Target, large ribosomal subunit protein uL30 from Actinomycetes: MSQLKITQVRSTIGARWKQRESLRTLGLRRIRHSVIREDNPQTRGLIAVVSHLVEVAPADASSAGTGGSKK

Starting nanobody: EVQLVESGGGLVQPGGSLRLSCAASGRTSSTIAMAWYRQAPGKGRELVAGIFSDGDTEYADSVKGRFTISRDNAKNTLYLQMNSLRPEDTAVYYCVALVLEPGPYNLRPYYLDDYWGQGTLVTVSS

Backbone model:
């Protein structure tokens, strides 16, 4: 039901294999890219591995819409 | 849990080839990636090749063009084809799986765990 916007804010340079694979499973491939994922235990587990490489926010901070505020 | 059993190691001359296999059993459906690591005597473990669940692969620079990782999902088996072997490839090769699984008592969040096989020795020598 609830969703997260997960943004990769640091590159994978120097990241360990486990961290790179966690980002790939989340769907993050490049710095400054974002994905929308369901807020569930699986997603939270993947985020925990790479918490230093991503920023996480509620996906619809402006309510249930996609694409940002007031749309 | 996941169990991994490697095979296919042995003694081979420089320039030769070997094919390593890793049979996976247990709860393999939660595996997000598999890889081969190696450890030369007196050295740390290093990633050799990895394969993600969608088939994407990666290789250490030292093995690119010589080694090929592949997976047979029907047999739950990971392979490493090693060609043009060199003495510096001498190492114990380990199969590794990354598995996303619940913590104890199904607590939030899940954990990304790595499982390792016992290793198979590859010796490249004249």
């Amino acid at each position: 039901m609830s969703q997260l916007k997960i943004t990769q804010v640091r590159s994978t340079i120097g990241a360990r294999w486990k961290q790179r694979e966690s980002l790939r499973t989340l769907g993050l491939r490049r710095i400054r890219h974002s994905v929308i994922r369901e807020d569930n235990p699986q997603t939270r587990g993947l985020i925990a591995v790479v918490s230093h490489l991503v920023e996480v926010a509620p996906a619809d901070a402006s309510s249930a819409g996609t694409g940002g505020s007031k749309k | 849990e996941v169990q991994l059993v490697e095979s296919g190691g042995g003694l081979v001359q420089p320039g030769g080839s070997l094919r390593l296999s890793c049979a996976a059993s247990g709860r393999t459906s939660s595996t997000i990636a598999m890889a081969w690591y190696r450890q030369a005597p007196g050295k740390g473990r290093e990633l050799v090749a990895g394969i993600f669940s969608d088939g994407d692969t990666e290789y250490a620079d030292s093995v690119k063009g010589r080694f090929t990782i592949s997976r047979d999902n029907a047999k739950n088996t990971l392979y490493l084809q090693m060609n043009s072997l060199r003495p510096e490839d001498t190492a114990v090769y380990y199969c590794v799986a990354l598995v996303l699984e619940p913590g104890p008592y199904n607590l939030r969040p899940y954990y990304l765990d790595d499982y390792w096989g016992q290793g198979t020795l590859v010796t490249v020598s004249s």

The site is helical, with target W17, K18, R20, E21, S22, R24 and T25 in one stretch and P41, Q42, R44, G45, L46 and V49 in another. All structures and outcomes here are computed, not measured.

Each step alters the parent sequence, the best design so far. Swapped residues are the binder's, and the partners they touch are the target's.

## Step 1

Q: M34 grazes target W17, L100 packs against Q42 and L46, and D114 forms a salt bridge with K18. What does M34→G/L100→W/D114→N do?

A: It brings a large predicted loss, with no reliable pose. Crowding, lost charge or a loosened fold could each contribute.

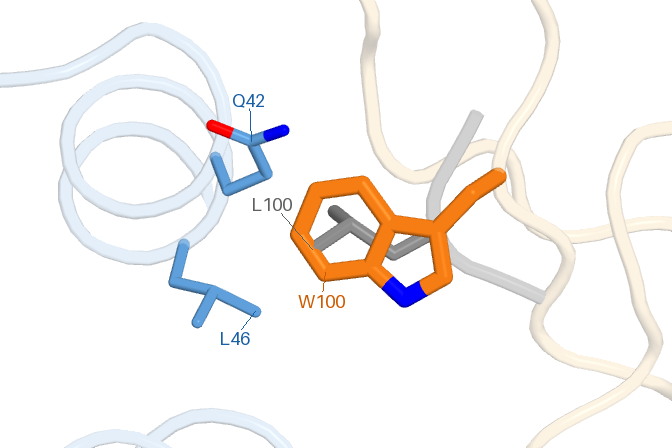
L100→W near target Q42 and L46, with the old side chain gray, the new orange and the target blue. In every panel, a dashed line is a polar contact in that particular model; the text follows the consensus of the predictions, so the two can differ.

## Step 2

Q: In CDR1, I32 touches E21 and T25, and A35 touches W17; CDR3's R108 meets P41. How does I32→N/A35→R/R108→D fare?

A: A predicted gain makes this the parent sequence. N32 and D108 only brush their partners, while R35 lies against W17 despite the like-charged R20 nearby. The benefit may be indirect: binder F52 trades T25 for W17 and R20, and binder S53 gains a backbone hydrogen bond to E21.

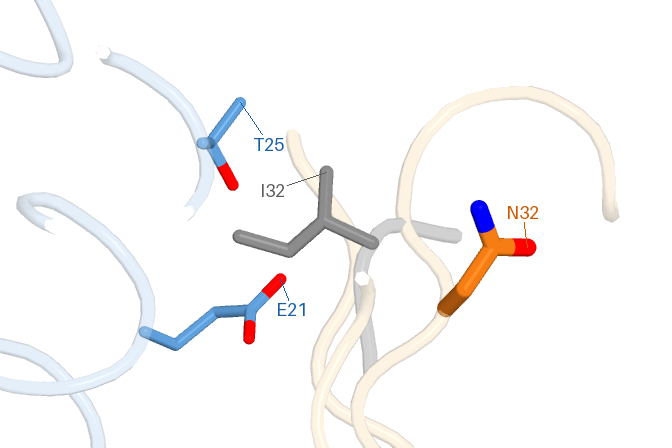
I32→N beside target E21 and T25.

## Step 3

Q: R35 contacts W17, CDR2's F52 covers W17, R20, E21 and R24, and L107 skims P41. What follows from R35→A/F52→G/L107→P?

A: The prediction is essentially unchanged, so the parent sequence stays. G52 gives up most of the ring's contacts, perhaps offset by binder L47 reaching W17 and binder D114 pairing with K18.

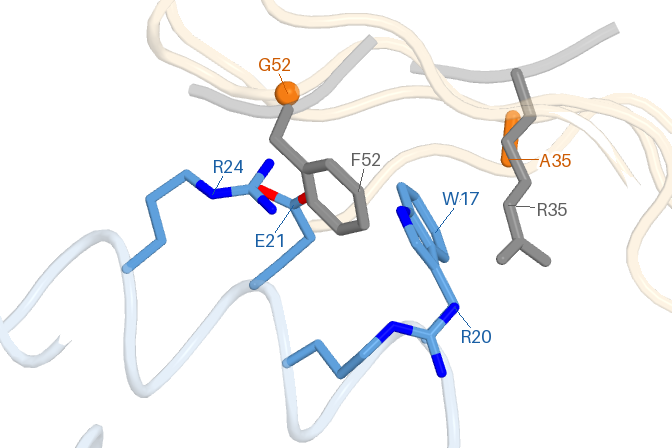
F52→G and R35→A with target W17, R20, E21 and R24.

## Step 4

Q: T31 has no steady partner, and R35 rests on W17 near R20. What about T31→Y/R35→I?

A: The result is a predicted loss. Y31 finds no lasting contact and I35 still touches W17, so the contacts offer no clear explanation.

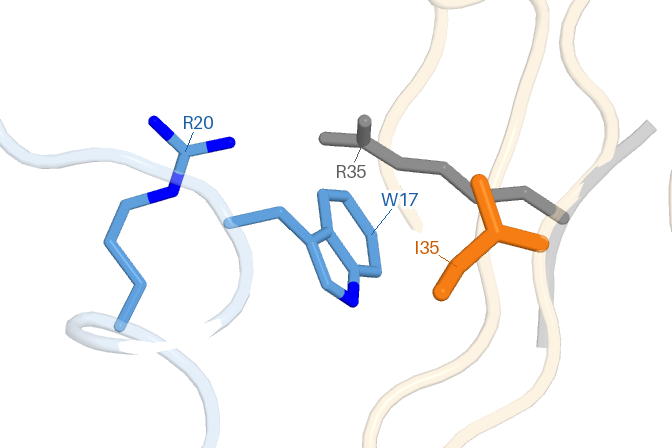
R35→I near target W17 and R20.

## Step 5

Q: In CDR2, S53 hydrogen-bonds to E21 and T25, and D54 forms salt bridges with R24 and R29. What happens with S53→R/D54→Y?

A: The predicted loss is large, and no dependable pose emerges. Removing an acid and adding a base probably suits these target arginines poorly.

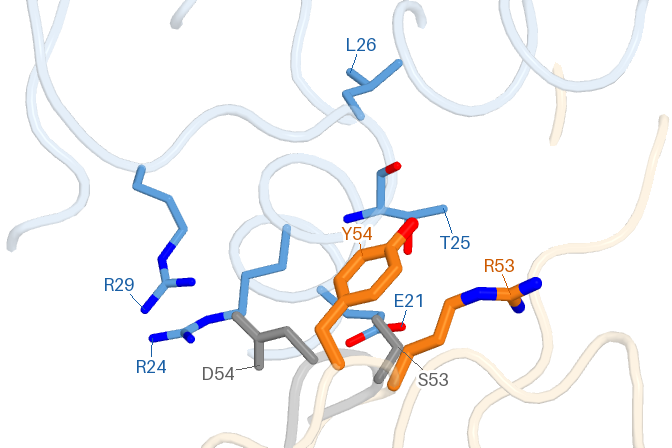
S53→R/D54→Y laid onto the earlier pose, near target E21, R24, T25 and R29.

## Step 6

Q: D56 pairs with R24 and R29, while D108 grazes P41. Where does D56→Q/D108→V lead?

A: To a predicted loss. Q56 hydrogen-bonds to R24 but cannot form salt bridges, and V108 has no steady partner. Either missing charge could matter.

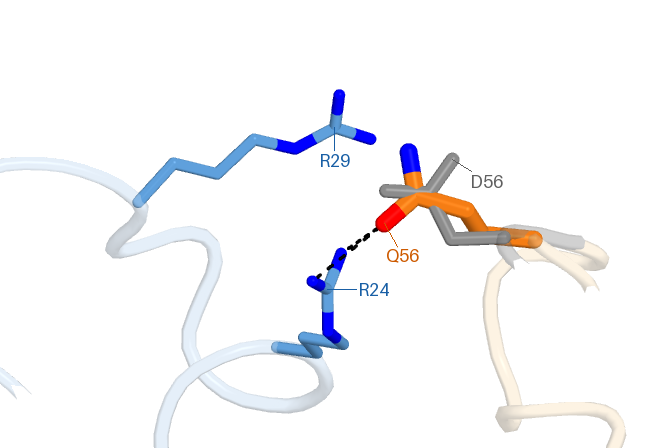
D56→Q beside target R24 and R29.

## Step 7

Q: N32 brushes E21, and F52 lies across W17, R20, E21 and R24. What comes of N32→I/F52→G?

A: A gain is predicted, and both swaps carry forward. I32 packs against E21 again, G52 makes only glancing contact, and binder D114 pairs with K18. The restored isoleucine may help, though neither swap is tested alone.

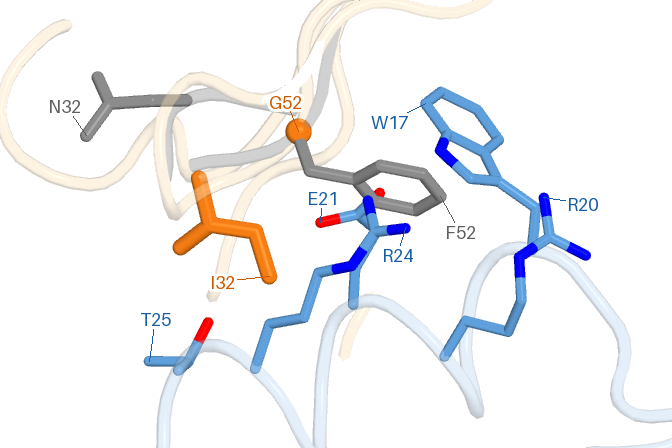
N32→I/F52→G with target W17, R20, E21, R24 and T25.

## Step 8

Q: I32 touches E21, CDR3's Y110 packs and hydrogen-bonds with P41 and Q42, and D113 skims K18. How does I32→Y/Y110→K/D113→N compare?

A: It shows a large predicted loss and no trustworthy pose. Losing the ring at 110 or crowding position 32 are plausible causes.

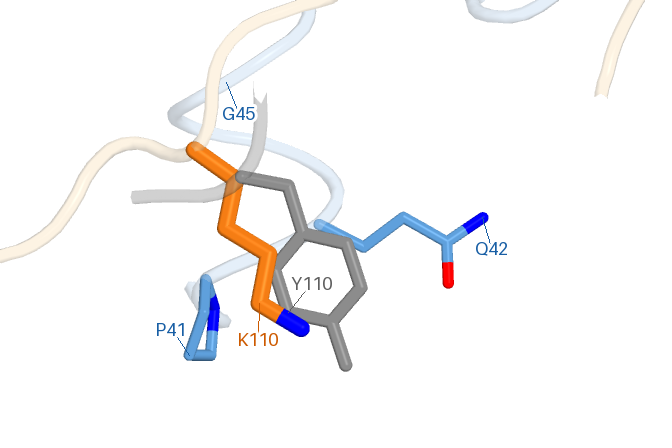
Y110→K near target P41, Q42 and G45.

## Step 9

Q: A33 sits against W17 and E21, D54 pairs with R24 and R29, and P109 meets R44. What does A33→V/D54→Y/P109→Q yield?

A: A large loss is predicted. V33 keeps only E21, Y54 moves to T25, and Q109 leaves R44. Binder S53 also loses hydrogen bonds, suggesting a shifted fit.

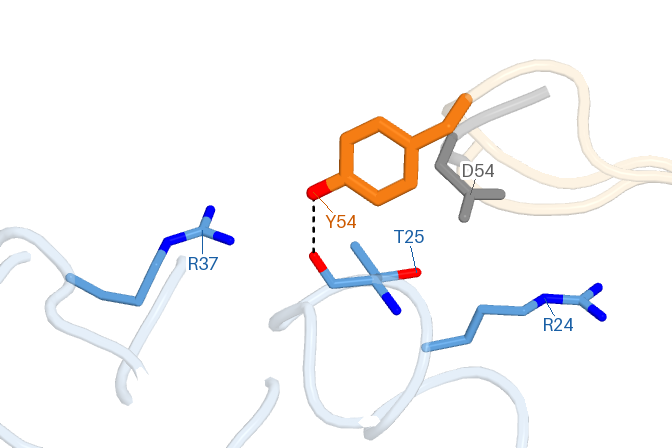
D54→Y with target R24, T25 and R37, the old binder laid onto the new pose.

## Step 10

Q: R35 touches W17, and G52 grazes E21 and R24. L112 contacts K18 and V49, with a backbone hydrogen bond to K18. What of R35→A/G52→F/L112→P?

A: Together they cause a large predicted loss. A35 keeps W17 and F52 packs against E21 and R24, but P112 leaves K18 to lie on G45, L46 and V49. Lost hydrogen bonds there and at binder S53 may be responsible.

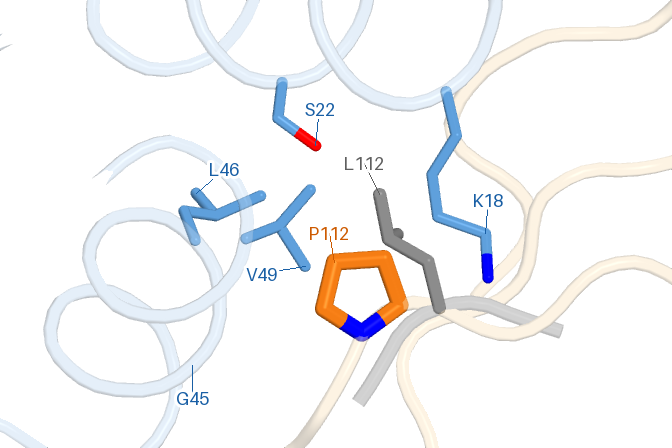
L112→P among target K18, S22, G45, L46 and V49.

## Step 11

Q: In CDR3, L98 lies against W17, K18 and E21, G103 has no steady partner, and L107 brushes P41. How does L98→I/G103→P/L107→P turn out?

A: It comes out as a predicted loss. I98 keeps the same partners, but binder S53 and L112 lose backbone hydrogen bonds. Altered branching or a stiffer loop might disturb the fit.

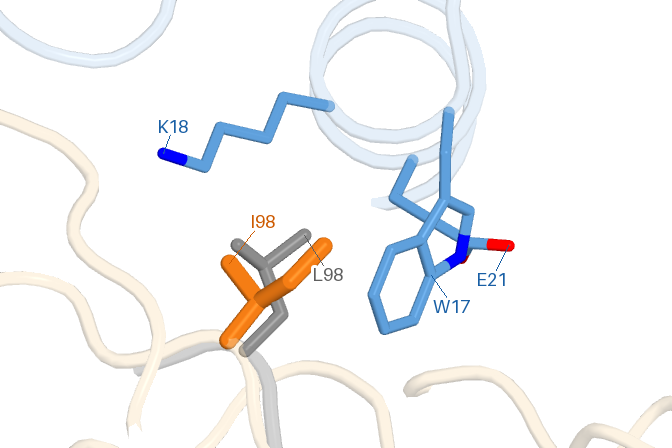
L98→I against target W17, K18 and E21.

## Step 12

Q: R35 meets W17, G52 skims E21 and R24, and P109 rests on R44. What results from R35→V/G52→E/P109→V?

A: A large predicted loss, without a reliable pose to explain it. One possibility is repulsion between binder E52 and target E21.

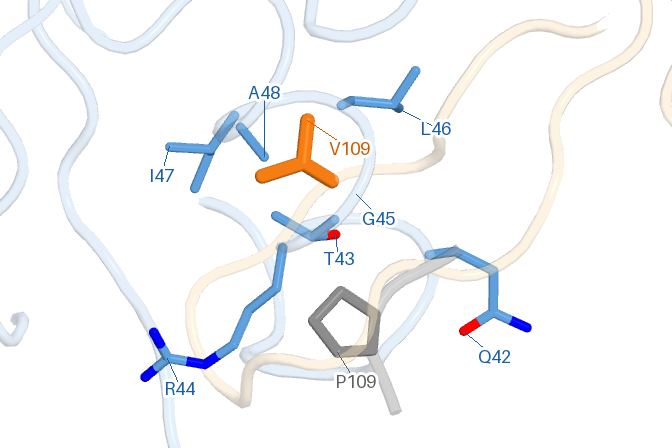
P109→V laid onto the earlier pose, near target Q42, R44 and G45.

## Step 13

Q: A33 touches W17 and E21, R35 also touches W17, and Y110 holds P41 and Q42. What is the effect of A33→E/R35→F/Y110→T?

A: The variant suffers a large predicted loss and cannot be placed with confidence. E33 may put charge too near E21, and threonine probably cannot replace the tyrosine's packing.

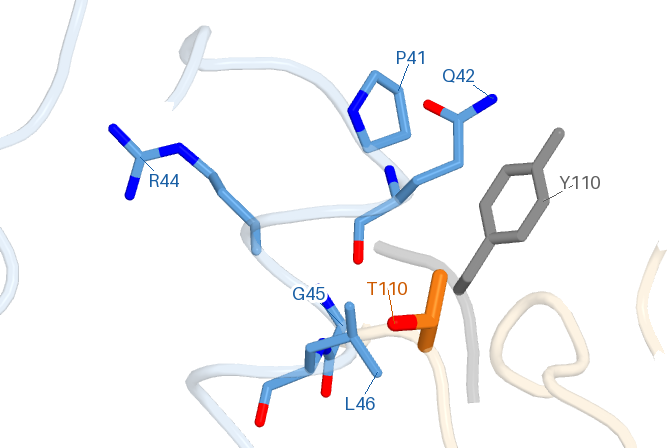
Y110→T laid onto the earlier pose, near target P41, Q42 and R44.

## Step 14

Q: R35 contacts W17; L98 contacts W17, K18 and E21; L112 contacts K18 and V49. How does R35→V/L98→E/L112→E do?

A: The predicted loss is large and the pose uncertain. Although K18 is positive, the leucines probably cover its hydrocarbon stem and nearby nonpolar surface, where burying acids is costly.

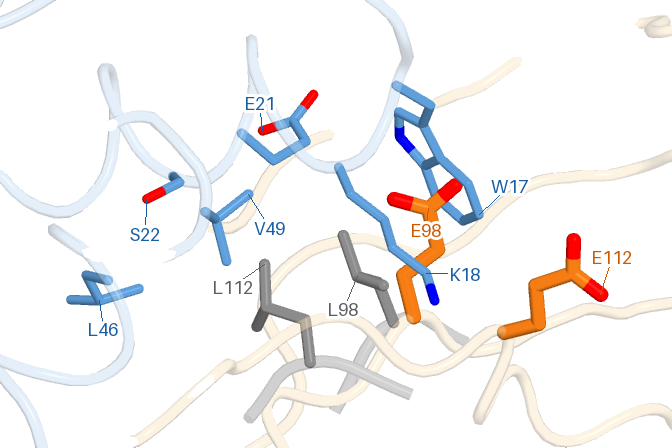
L98→E and L112→E laid onto the earlier pose, near target W17, K18, E21 and V49.

## Step 15

Q: R35 lies on W17, P109 on R44, and L112 on K18 and V49. What does R35→A/P109→Y/L112→P bring?

A: A predicted loss, although all three positions keep those partners. The cost may lie elsewhere, as binder I32 leaves E21 and binder S53 loses hydrogen bonds, just as in step 10.

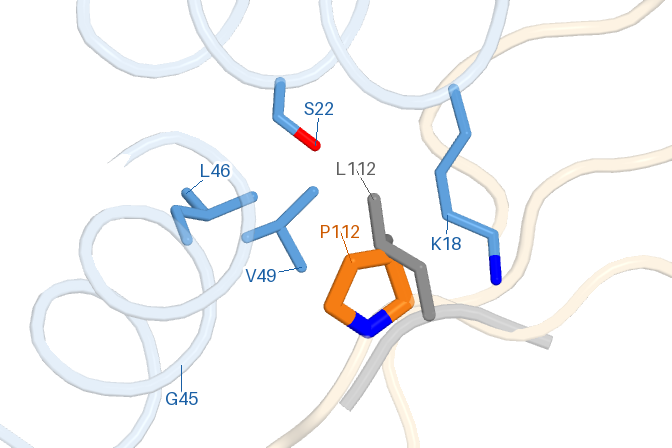
L112→P with target K18, S22, G45, L46 and V49.

## Step 16

Q: G52 lightly touches E21 and R24, L107 grazes P41, and D113 skims K18. What happens with G52→A/L107→P/D113→N?

A: This is a predicted gain and becomes the parent sequence. A52 packs against R24, while P107 and N113 remain marginal contacts. Binder D108 now meets P41 and forms a salt bridge with R44, and binder D114 packs against K18. These small adjustments may add up.

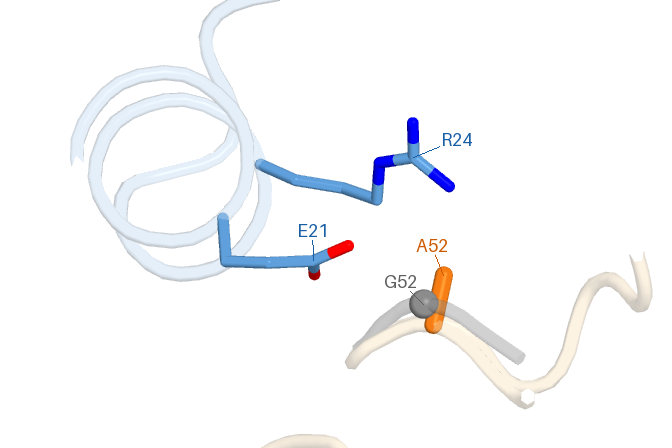
G52→A beside target E21 and R24.

## Step 17

Q: Y110 engages P41 and Q42, and L112 engages K18 and V49. Where does Y110→G/L112→I leave the design?

A: With a large predicted loss. I112 keeps its partners and adds L46, whereas G110 retains only the backbone bond to P41, and binder D108 loses P41 and R44. The missing ring seems the likelier cause, though it is not isolated.

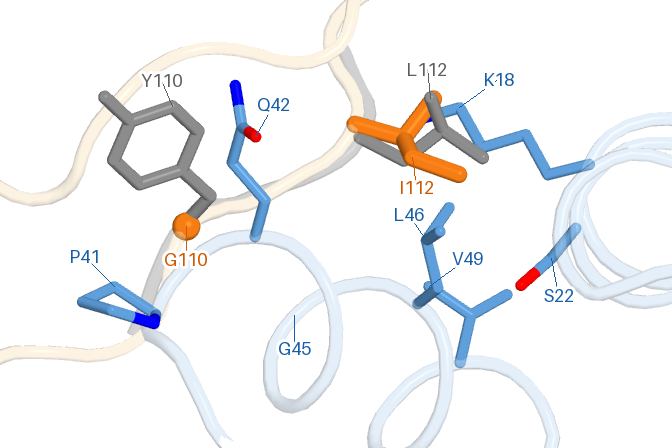
Y110→G/L112→I with target K18, P41, Q42, L46 and V49.

## The resulting design

The best design comes from step 16: EVQLVESGGGLVQPGGSLRLSCAASGRTSSTIAMRWYRQAPGKGRELVAGIASDGDTEYADSVKGRFTISRDNAKNTLYLQMNSLRPEDTAVYYCVALVLEPGPYNPDPYYLNDYWGQGTLVTVSS

It differs from the start by A35→R/F52→A/L107→P/R108→D/D113→N. The overall predicted gain is large, and the modelled interface is moderately confident.

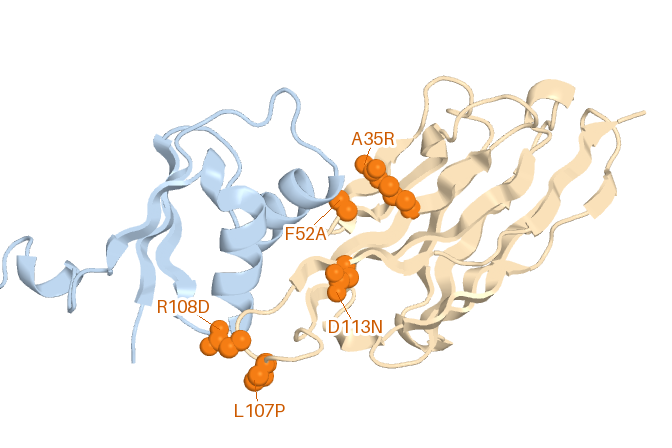
The final complex, target pale blue and binder pale orange, with side chains that differ from the start as orange spheres.

## What this target wants

Because the swaps come in groups, preferences at single positions are inferences. In CDR3, the predictions favor nonpolar packing: binder L98 against target W17, K18 and E21, L100 against Q42 and L46, P109 against R44, and L112 against K18 and V49. Binder Y110 supplies both a ring and hydrogen bonds at P41 and Q42, and every variant replacing it shows a large predicted loss.

They also favor acids facing the target's bases, with binder D54 at R24, D108 at R44 and D114 at K18. Around target W17, E21, R24 and T25, the preferred binder has nonpolar I32, small A33 and A52, hydrogen-bonding S53, and R35 despite its like-charged neighbor.

The predictions argue against combinations that put acids at binder 98 and 112, place proline at 112, enlarge 33 or 53, or remove D54, P109 or Y110.